A binder for this site on a polymerase nucleotidyl transferase domain-containing protein from Bacteria candidate phyla faced a mixed chemical problem. Exposed hydrophobic side chains lay beside charged residues and open backbone groups, and covering the first meant also accommodating the others. All the complexes described here were computer models, and every outcome was a prediction drawn from them, not a measurement.

Target sequence: MDKNTIKQKIAENISALPHKEDVKSLSLFGSQLHGTATEGSDIDILVEFQPNAHVGFFKMSDILQFLENNTGKKVDLVPKDGLSKYFRDEVISEAEMIYERR

Starting minibinder, 71 residues: MSLEERAERYLELFKRRIERWFKRGYIPFPEDPEELREFFARYLTDLPFYDDPEFKERVLDAFVEFALSLR

The predicted pose of the binder on its target:
């Protein structure tokens, strides 16, 4: 499954995203973006939450389940505000937007 | 069910995702146990019964112990 198909599957069903009010954006990054993905590779998704959102492991589980159901692949859901400073600039600059709340 | 058993059941729900975060390295896990406890506290705010301080402490104990075991 290529990156454009991944983004399309998520975007088509975005109205059903759990906790959508808490989510500012979803973006694809990592191996799927750079063509290094294998059949067993996870999809790396960067999530940005609204500044006043209280999203922990339970809400993230709901979001993760949605993403896995709609792509049929394992997803690694990474909160933007938790990114290592080592990776942060590169991940943010390379990430490709799937959804952004207006 | 004891508080420890309840806390361990919550850990089991998220154990594999914690392992993935740790192994992938995009999210840094503090090495200091008290900082690690604060790290997990940020992600447990939506936990059922979060406002029970004894249960909250048992859950944090379980998550911290597990994360330290990954090193």
């Amino acid at each position: 499954m290529d990156k454009n198909t991944i983004k399309q599957k998520i975007a088509e069903n975005i109205s059903a995203l759990p906790h959508k009010e808490d989510v500012k954006s979803l973006s694809l990054f990592g191996s799927q973006l750079h063509g290094t993905a294998t059949e067993g590779s996870d999809i790396d998704i960067l999530v940005e939450f609204q500044p006043n959102a209280h999203v922990g492991f339970f809400k993230m589980s709901d979001i993760l389940q949605f993403l896995e159901n709609n792509t049929g692949k394992k997803v690694d859901l990474v909160p933007k505000d938790g990114l290592s400073k080592y990776f942060r600039d590169e991940v943010i600059s390379e990430a490709e937007m799937i959804y952004e709340r207006r | 069910m004891s508080l420890e058993e309840r806390a361990e059941r919550y850990l089991e729900l998220f154990k594999r995702r914690i392992e993935r975060w740790f192994k992938r390295g995009y999210i840094p896990f503090p090495e200091d146990p008290e900082e690690l406890r604060e790290f997990f506290a940020r992600y447990l705010t939506d936990l059922p019964f979060y406002d029970d301080p004894e249960f909250k402490e048992r859950v944090l104990d379980a998550f911290v112990e597990f994360a330290l075991s990954l090193r």

Round 1 changed the binder's Glu12 to Asp and Pro28 to Glu. Glu12, in helix 1, had no steady contact, while the loop residue Pro28 rested on target Ser84. Predicted binding was about the same, so the starting sequence remained the best design so far. Glu28 still lay against Ser84, suggesting that this contact did not need a proline ring.

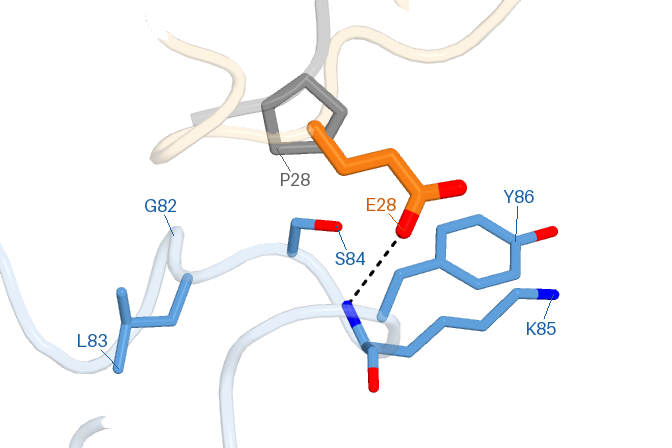
Pro28 to Glu near target Ser84, with the old side chain gray, the new one orange and target residues blue. Each close-up shows one of several predicted models, with close polar atoms joined by dashes; the text goes by what most predictions agree on, which may be fewer bonds.

Round 2 changed Arg17 to Pro in helix 1 and Leu44 to Phe in helix 2. Arg17 had hydrogen-bonded to target Ser61, and Leu44 had touched target Phe57. The variant was predicted to bind about equally well and was not kept. Pro17 met target Leu64, Phe44 stayed on Phe57, and binder Arg16 paired with target Glu68, perhaps offsetting the lost hydrogen bond.

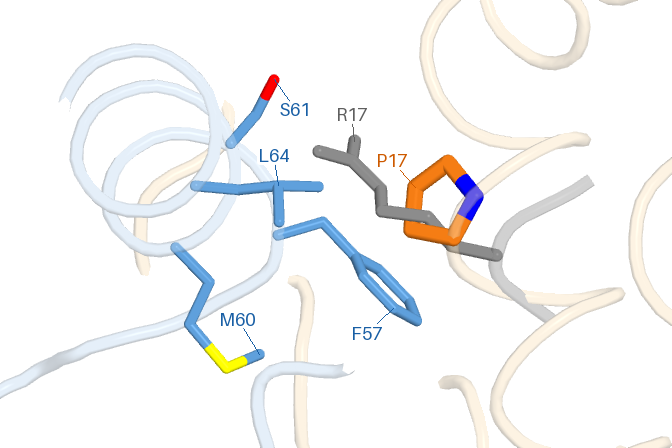
Arg17 to Pro beside target Phe57, Met60, Ser61 and Leu64.

In round 3, Pro48 to Glu altered a loop residue lying on target Phe58, and Phe63 to Leu altered a helix 3 residue against target Phe57. The design was predicted to bind worse. Glu48 made no steady contact, Leu63 only grazed Phe57, and binder Asp46 lost some backbone hydrogen bonds. Poorer coverage of the two target rings was a plausible cause.

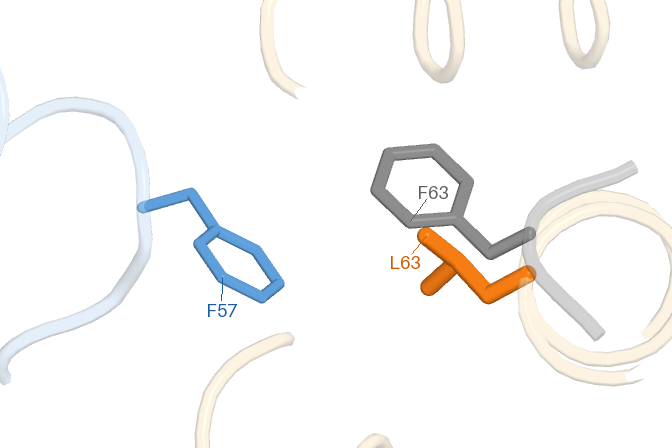
Phe63 to Leu beside target Phe57.

Round 4 combined Arg20 to Asn, at a helix 1 salt bridge to target Asp42, with Leu47 to Trp, at a loop contact with target Phe58. Predicted binding hardly moved, and neither substitution was retained. Asn20 scarcely reached the target, while Trp47 still covered Phe58. The salt bridge seemed dispensable, unless the larger ring compensated.

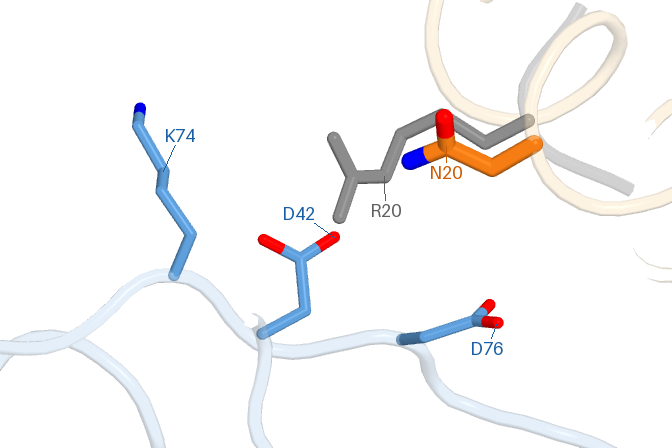
Arg20 to Asn near target Asp42, Lys74 and Asp76.

Round 5 changed Phe14 to Val and Pro48 to Lys. Phe14 had reached from helix 1 to target Phe57 and Phe58, and Pro48 had touched the latter. This pair was predicted to bind far worse. Val14 still met both rings, but Lys48 lost contact. Valine's smaller surface and the missing proline could each have contributed.

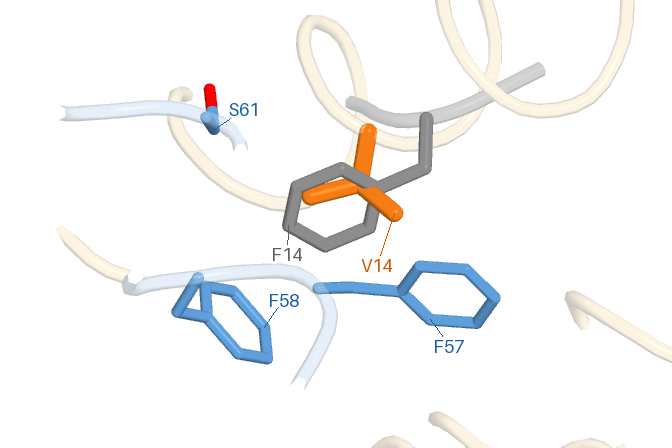
Phe14 to Val beside target Phe57, Phe58 and Ser61.

Round 6 tried Leu13 to Ile and Leu44 to Val, where the leucines had respectively brushed target Phe58 and packed against target Phe57. The model predicted worse binding. Ile13 had no steady contact, and Val44 remained on Phe57. Both replacements branch near the backbone, which may have suited their helices less well.

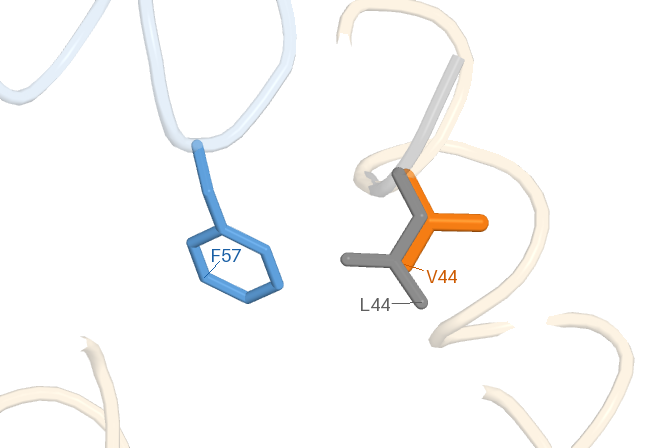
Leu44 to Val beside target Phe57.

Round 7 changed Met1 to Pro, away from the interface, and Arg24 to Lys in helix 1. Arg24 had formed salt bridges with target Asp42, Asp44 and Asp76. Binding was predicted to be essentially unchanged, and the variant was set aside. Lys24 kept the bridge to Asp44 and leaned on Asp76, so a simpler positive group apparently sufficed.

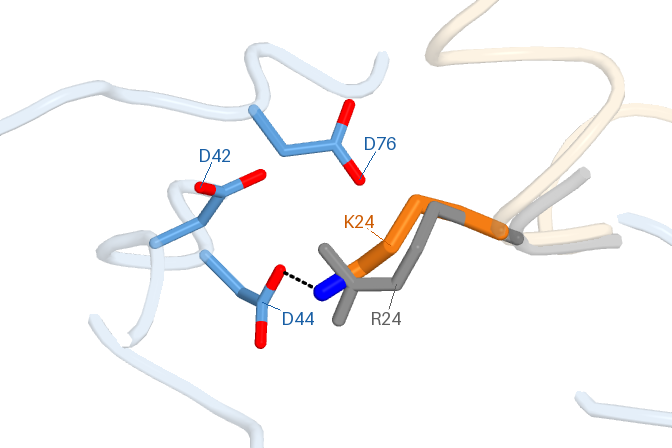
Arg24 to Lys near target Asp42, Asp44 and Asp76.

Round 8 introduced Gly25 to Arg and Asp46 to Ser, both in loops. Gly25 had skimmed target Ser84 and Phe87, while Asp46 had hydrogen-bonded to the target backbone from Gly56 through Lys59. The variant was predicted to bind far worse. It had no reliable modeled position, so new contacts could not be read. A carboxylate suits the exposed amide groups at the start of a helix, and serine probably could not replace it, though losing glycine's flexibility may also have mattered.

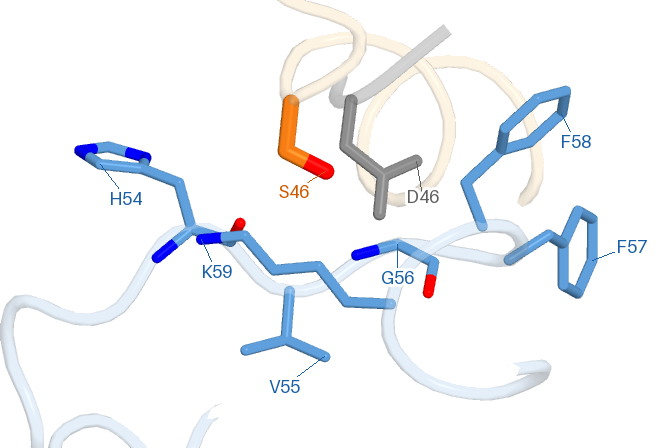
Asp46 to Ser near target Gly56 through Lys59, with the variant laid onto the earlier pose.

Round 9 paired Leu13 to Lys, at the light contact with target Phe58, with Asp46 to Ser, at the backbone hydrogen bonds. Far worse binding was predicted. Lys13 and Ser46 only grazed Phe58, the hydrogen bonds vanished, and binder Leu47 left that ring. With Gly25 intact here, the result strengthened the case that aspartate anchored this loop.

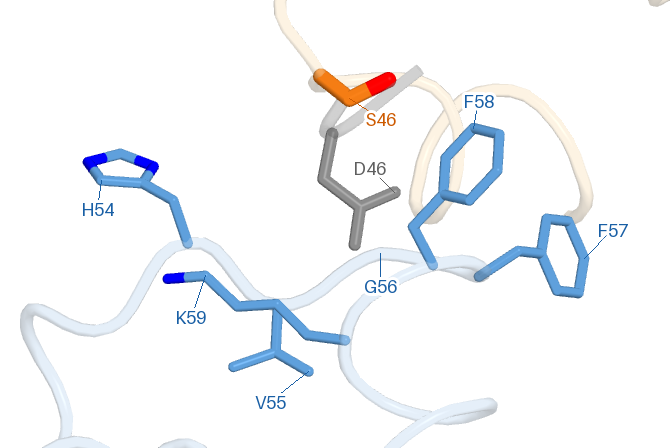
Asp46 to Ser beside target Gly56, Phe57, Phe58 and Lys59.

Round 10 changed Pro48 to Val and Phe49 to Gly. Of these loop neighbors, only Pro48 had a steady contact, with target Phe58. The result was predicted to bind worse. Neither new residue engaged the target. Even hydrophobic valine did not reproduce the proline contact, and both substitutions may have loosened the loop.

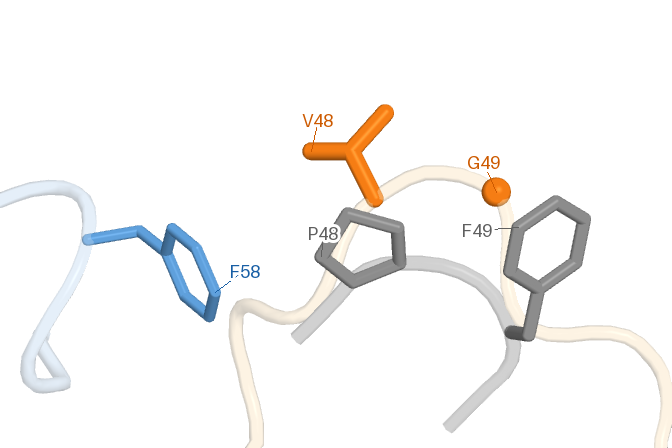
Pro48 to Val and Phe49 to Gly near target Phe58.

In round 11, Phe40 to Pro replaced a helix 2 contact with target Phe57, and Asp46 to Glu lengthened the side chain bonded to the target backbone. The prediction was for far worse binding. No dependable arrangement emerged. Proline could have disrupted the helix, and glutamate could have misplaced the carboxylate despite preserving its charge.

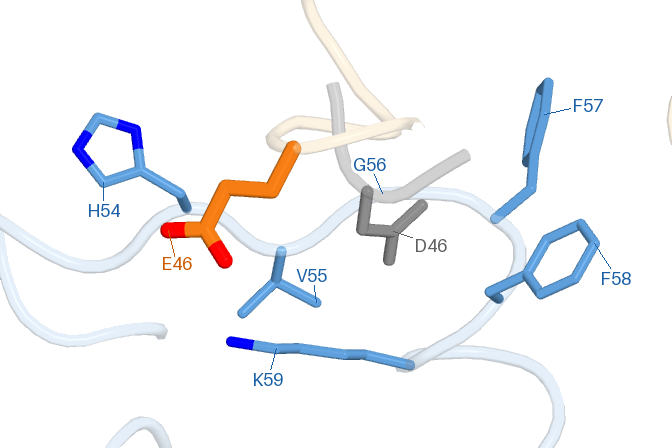
Asp46 to Glu near target Gly56 through Lys59, with the variant superimposed on the earlier pose.

Round 12 changed Ile18 to Asp in helix 1 and Leu44 to Gln. Ile18 had lightly touched target Phe57, and Leu44 had packed against it. This design was predicted to bind far worse. Its placement was uncertain, but polar groups probably suited neither the target ring nor the binder's own hydrophobic packing.

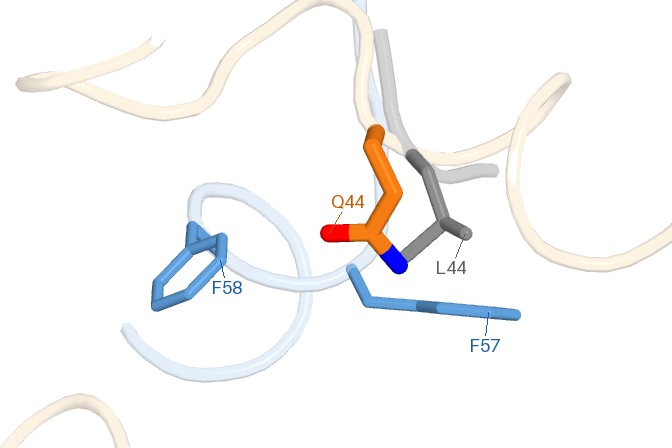
Leu44 to Gln near target Phe57 and Phe58.

Round 13 combined Gly25 to Arg, at the faint contact with target Ser84 and Phe87, and Pro48 to Lys, at the contact with target Phe58. Predicted binding was far worse. The binder could not be placed with confidence. Each substitution replaced a residue with distinctive backbone geometry, so either loop may have been disturbed.

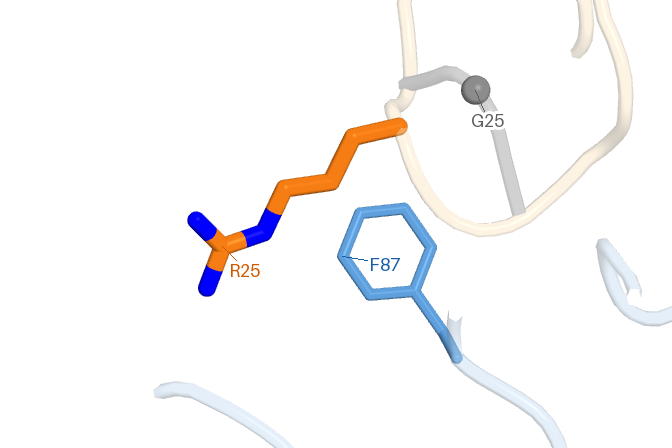
Gly25 to Arg near target Phe87.

Round 14 changed Arg17 to Phe and Pro28 to Glu, residues that had contacted target Ser61 and Ser84 respectively. The variant was predicted to bind better and became the best design so far, carrying both substitutions forward. Phe17 packed against target Phe57, Met60, Ser61, Leu64 and Leu77, Glu28 stayed on Ser84, and binder Arg16 paired with target Glu68. Filling this largely hydrophobic patch was a plausible explanation, especially as Glu28 had accompanied no gain in round 1, but Phe17 was never tested alone.

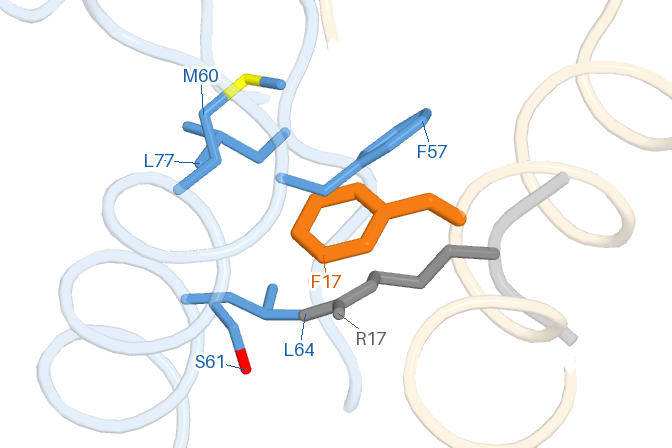
Arg17 to Phe among target Phe57, Met60, Ser61, Leu64 and Leu77.

On that new background, round 15 changed Tyr10 to Lys and Arg20 to Glu in helix 1. Tyr10 had covered target Phe58, and Arg20 had lain against the like-charged target Lys74. The pair was predicted to bind worse. Lys10 kept Phe58 and gained polar contacts with target Ser61 and Asp62, but Glu20 sat near target Asp42, and binder Leu44 and Asp46 lost contacts with Phe57. Repulsion and those losses may have outweighed the gains.

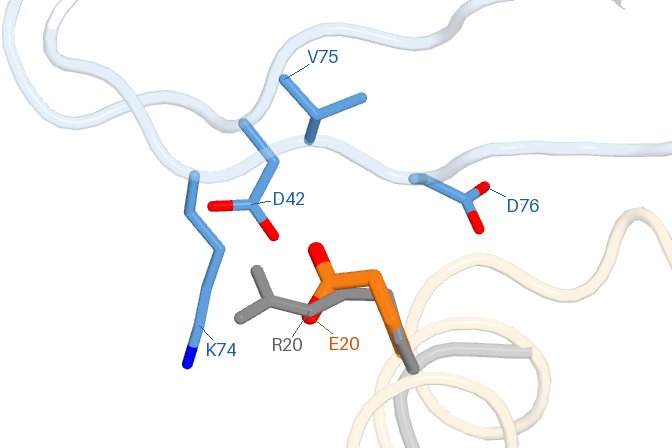
Arg20 to Glu near target Asp42, Lys74 and Asp76.

Round 16 tried Tyr10 to Gln, at the contact with target Phe58, and Tyr26 to Ala in a loop. Tyr26 had packed against target Phe29, Val78, Phe87 and Val91, with a backbone hydrogen bond to target Ser84. Binding was predicted to be far worse. Gln10 scarcely touched Phe58, and Ala26 retained only the backbone bond. Emptying that hydrophobic pocket was a likely cost, though the substitutions were not separated.

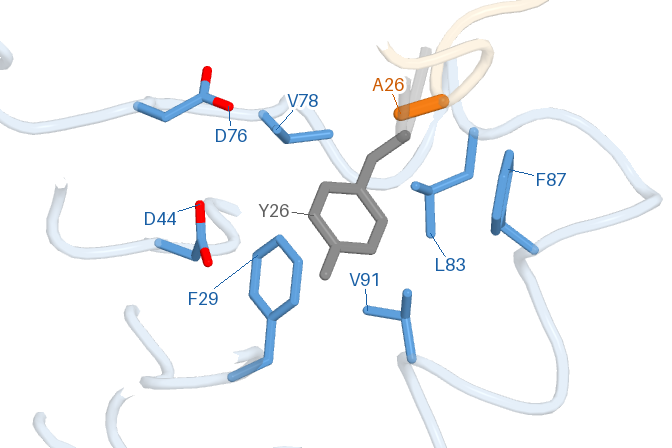
Tyr26 to Ala amid target Phe29, Val78, Phe87 and Val91.

Round 17 changed Arg42 to Met in helix 2 and Pro48 to Trp. Arg42 had brushed target Val55, and Pro48 had rested on target Phe58. Worse binding was predicted. Met42 remained peripheral, Trp48 made no steady contact, and binder Asp46 lost its hold on target Gly56. Bulk apparently could not stand in for proline's shape.

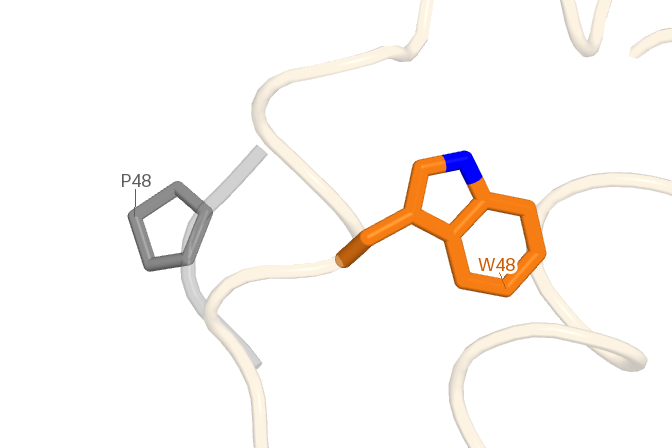
Pro48 to Trp, with the old binder laid onto the new pose and no target residue close enough to draw.

Round 18 changed Phe14 to Tyr and Thr45 to Ala. Phe14 had packed against target Phe57, Phe58 and Ser61, whereas Thr45, in helix 2, had no steady contact. The variant was predicted to bind better, and both substitutions entered the best design so far. Tyr14 kept the same partners, Ala45 gained none, and binder Tyr10 left Phe58. The contacts did not explain the gain, although alanine may have stabilized the helix.

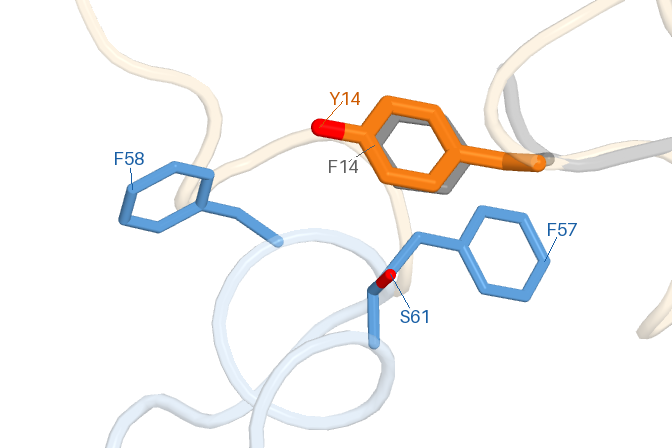
Phe14 to Tyr beside target Phe57, Phe58 and Ser61.

That design was the best overall. With Phe14 to Tyr, Arg17 to Phe, Pro28 to Glu and Thr45 to Ala, it had a confidently modeled interface and was predicted to bind far better than the start.

Final sequence: MSLEERAERYLELYKRFIERWFKRGYIEFPEDPEELREFFARYLADLPFYDDPEFKERVLDAFVEFALSLR

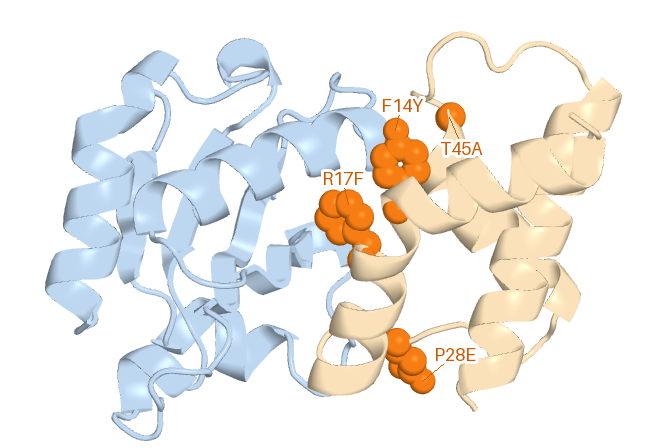
The final complex, with the target pale blue, the binder pale orange and side chains that differ from the start as orange spheres.

The predictions favored close hydrophobic coverage of target Phe57 and Phe58. The binder supplied it through aromatic residues at 14 and 17, a sizable nonpolar residue at 44, and Trp21, Phe40, Tyr43, Leu47 and Phe63. They also favored a ring at binder position 26 in the pocket around target Phe87, aspartate at 46 against the target backbone, and proline at 48. Either arginine or lysine served at 24, facing the target's aspartates, while position 28 accepted proline or glutamate. Since substitutions came in pairs, individual effects remained inferences. The predictions argued against shrinking the aromatic contacts, placing polar residues at 18 and 44, putting an acid at 20, and replacing Gly25, Asp46 or Pro48.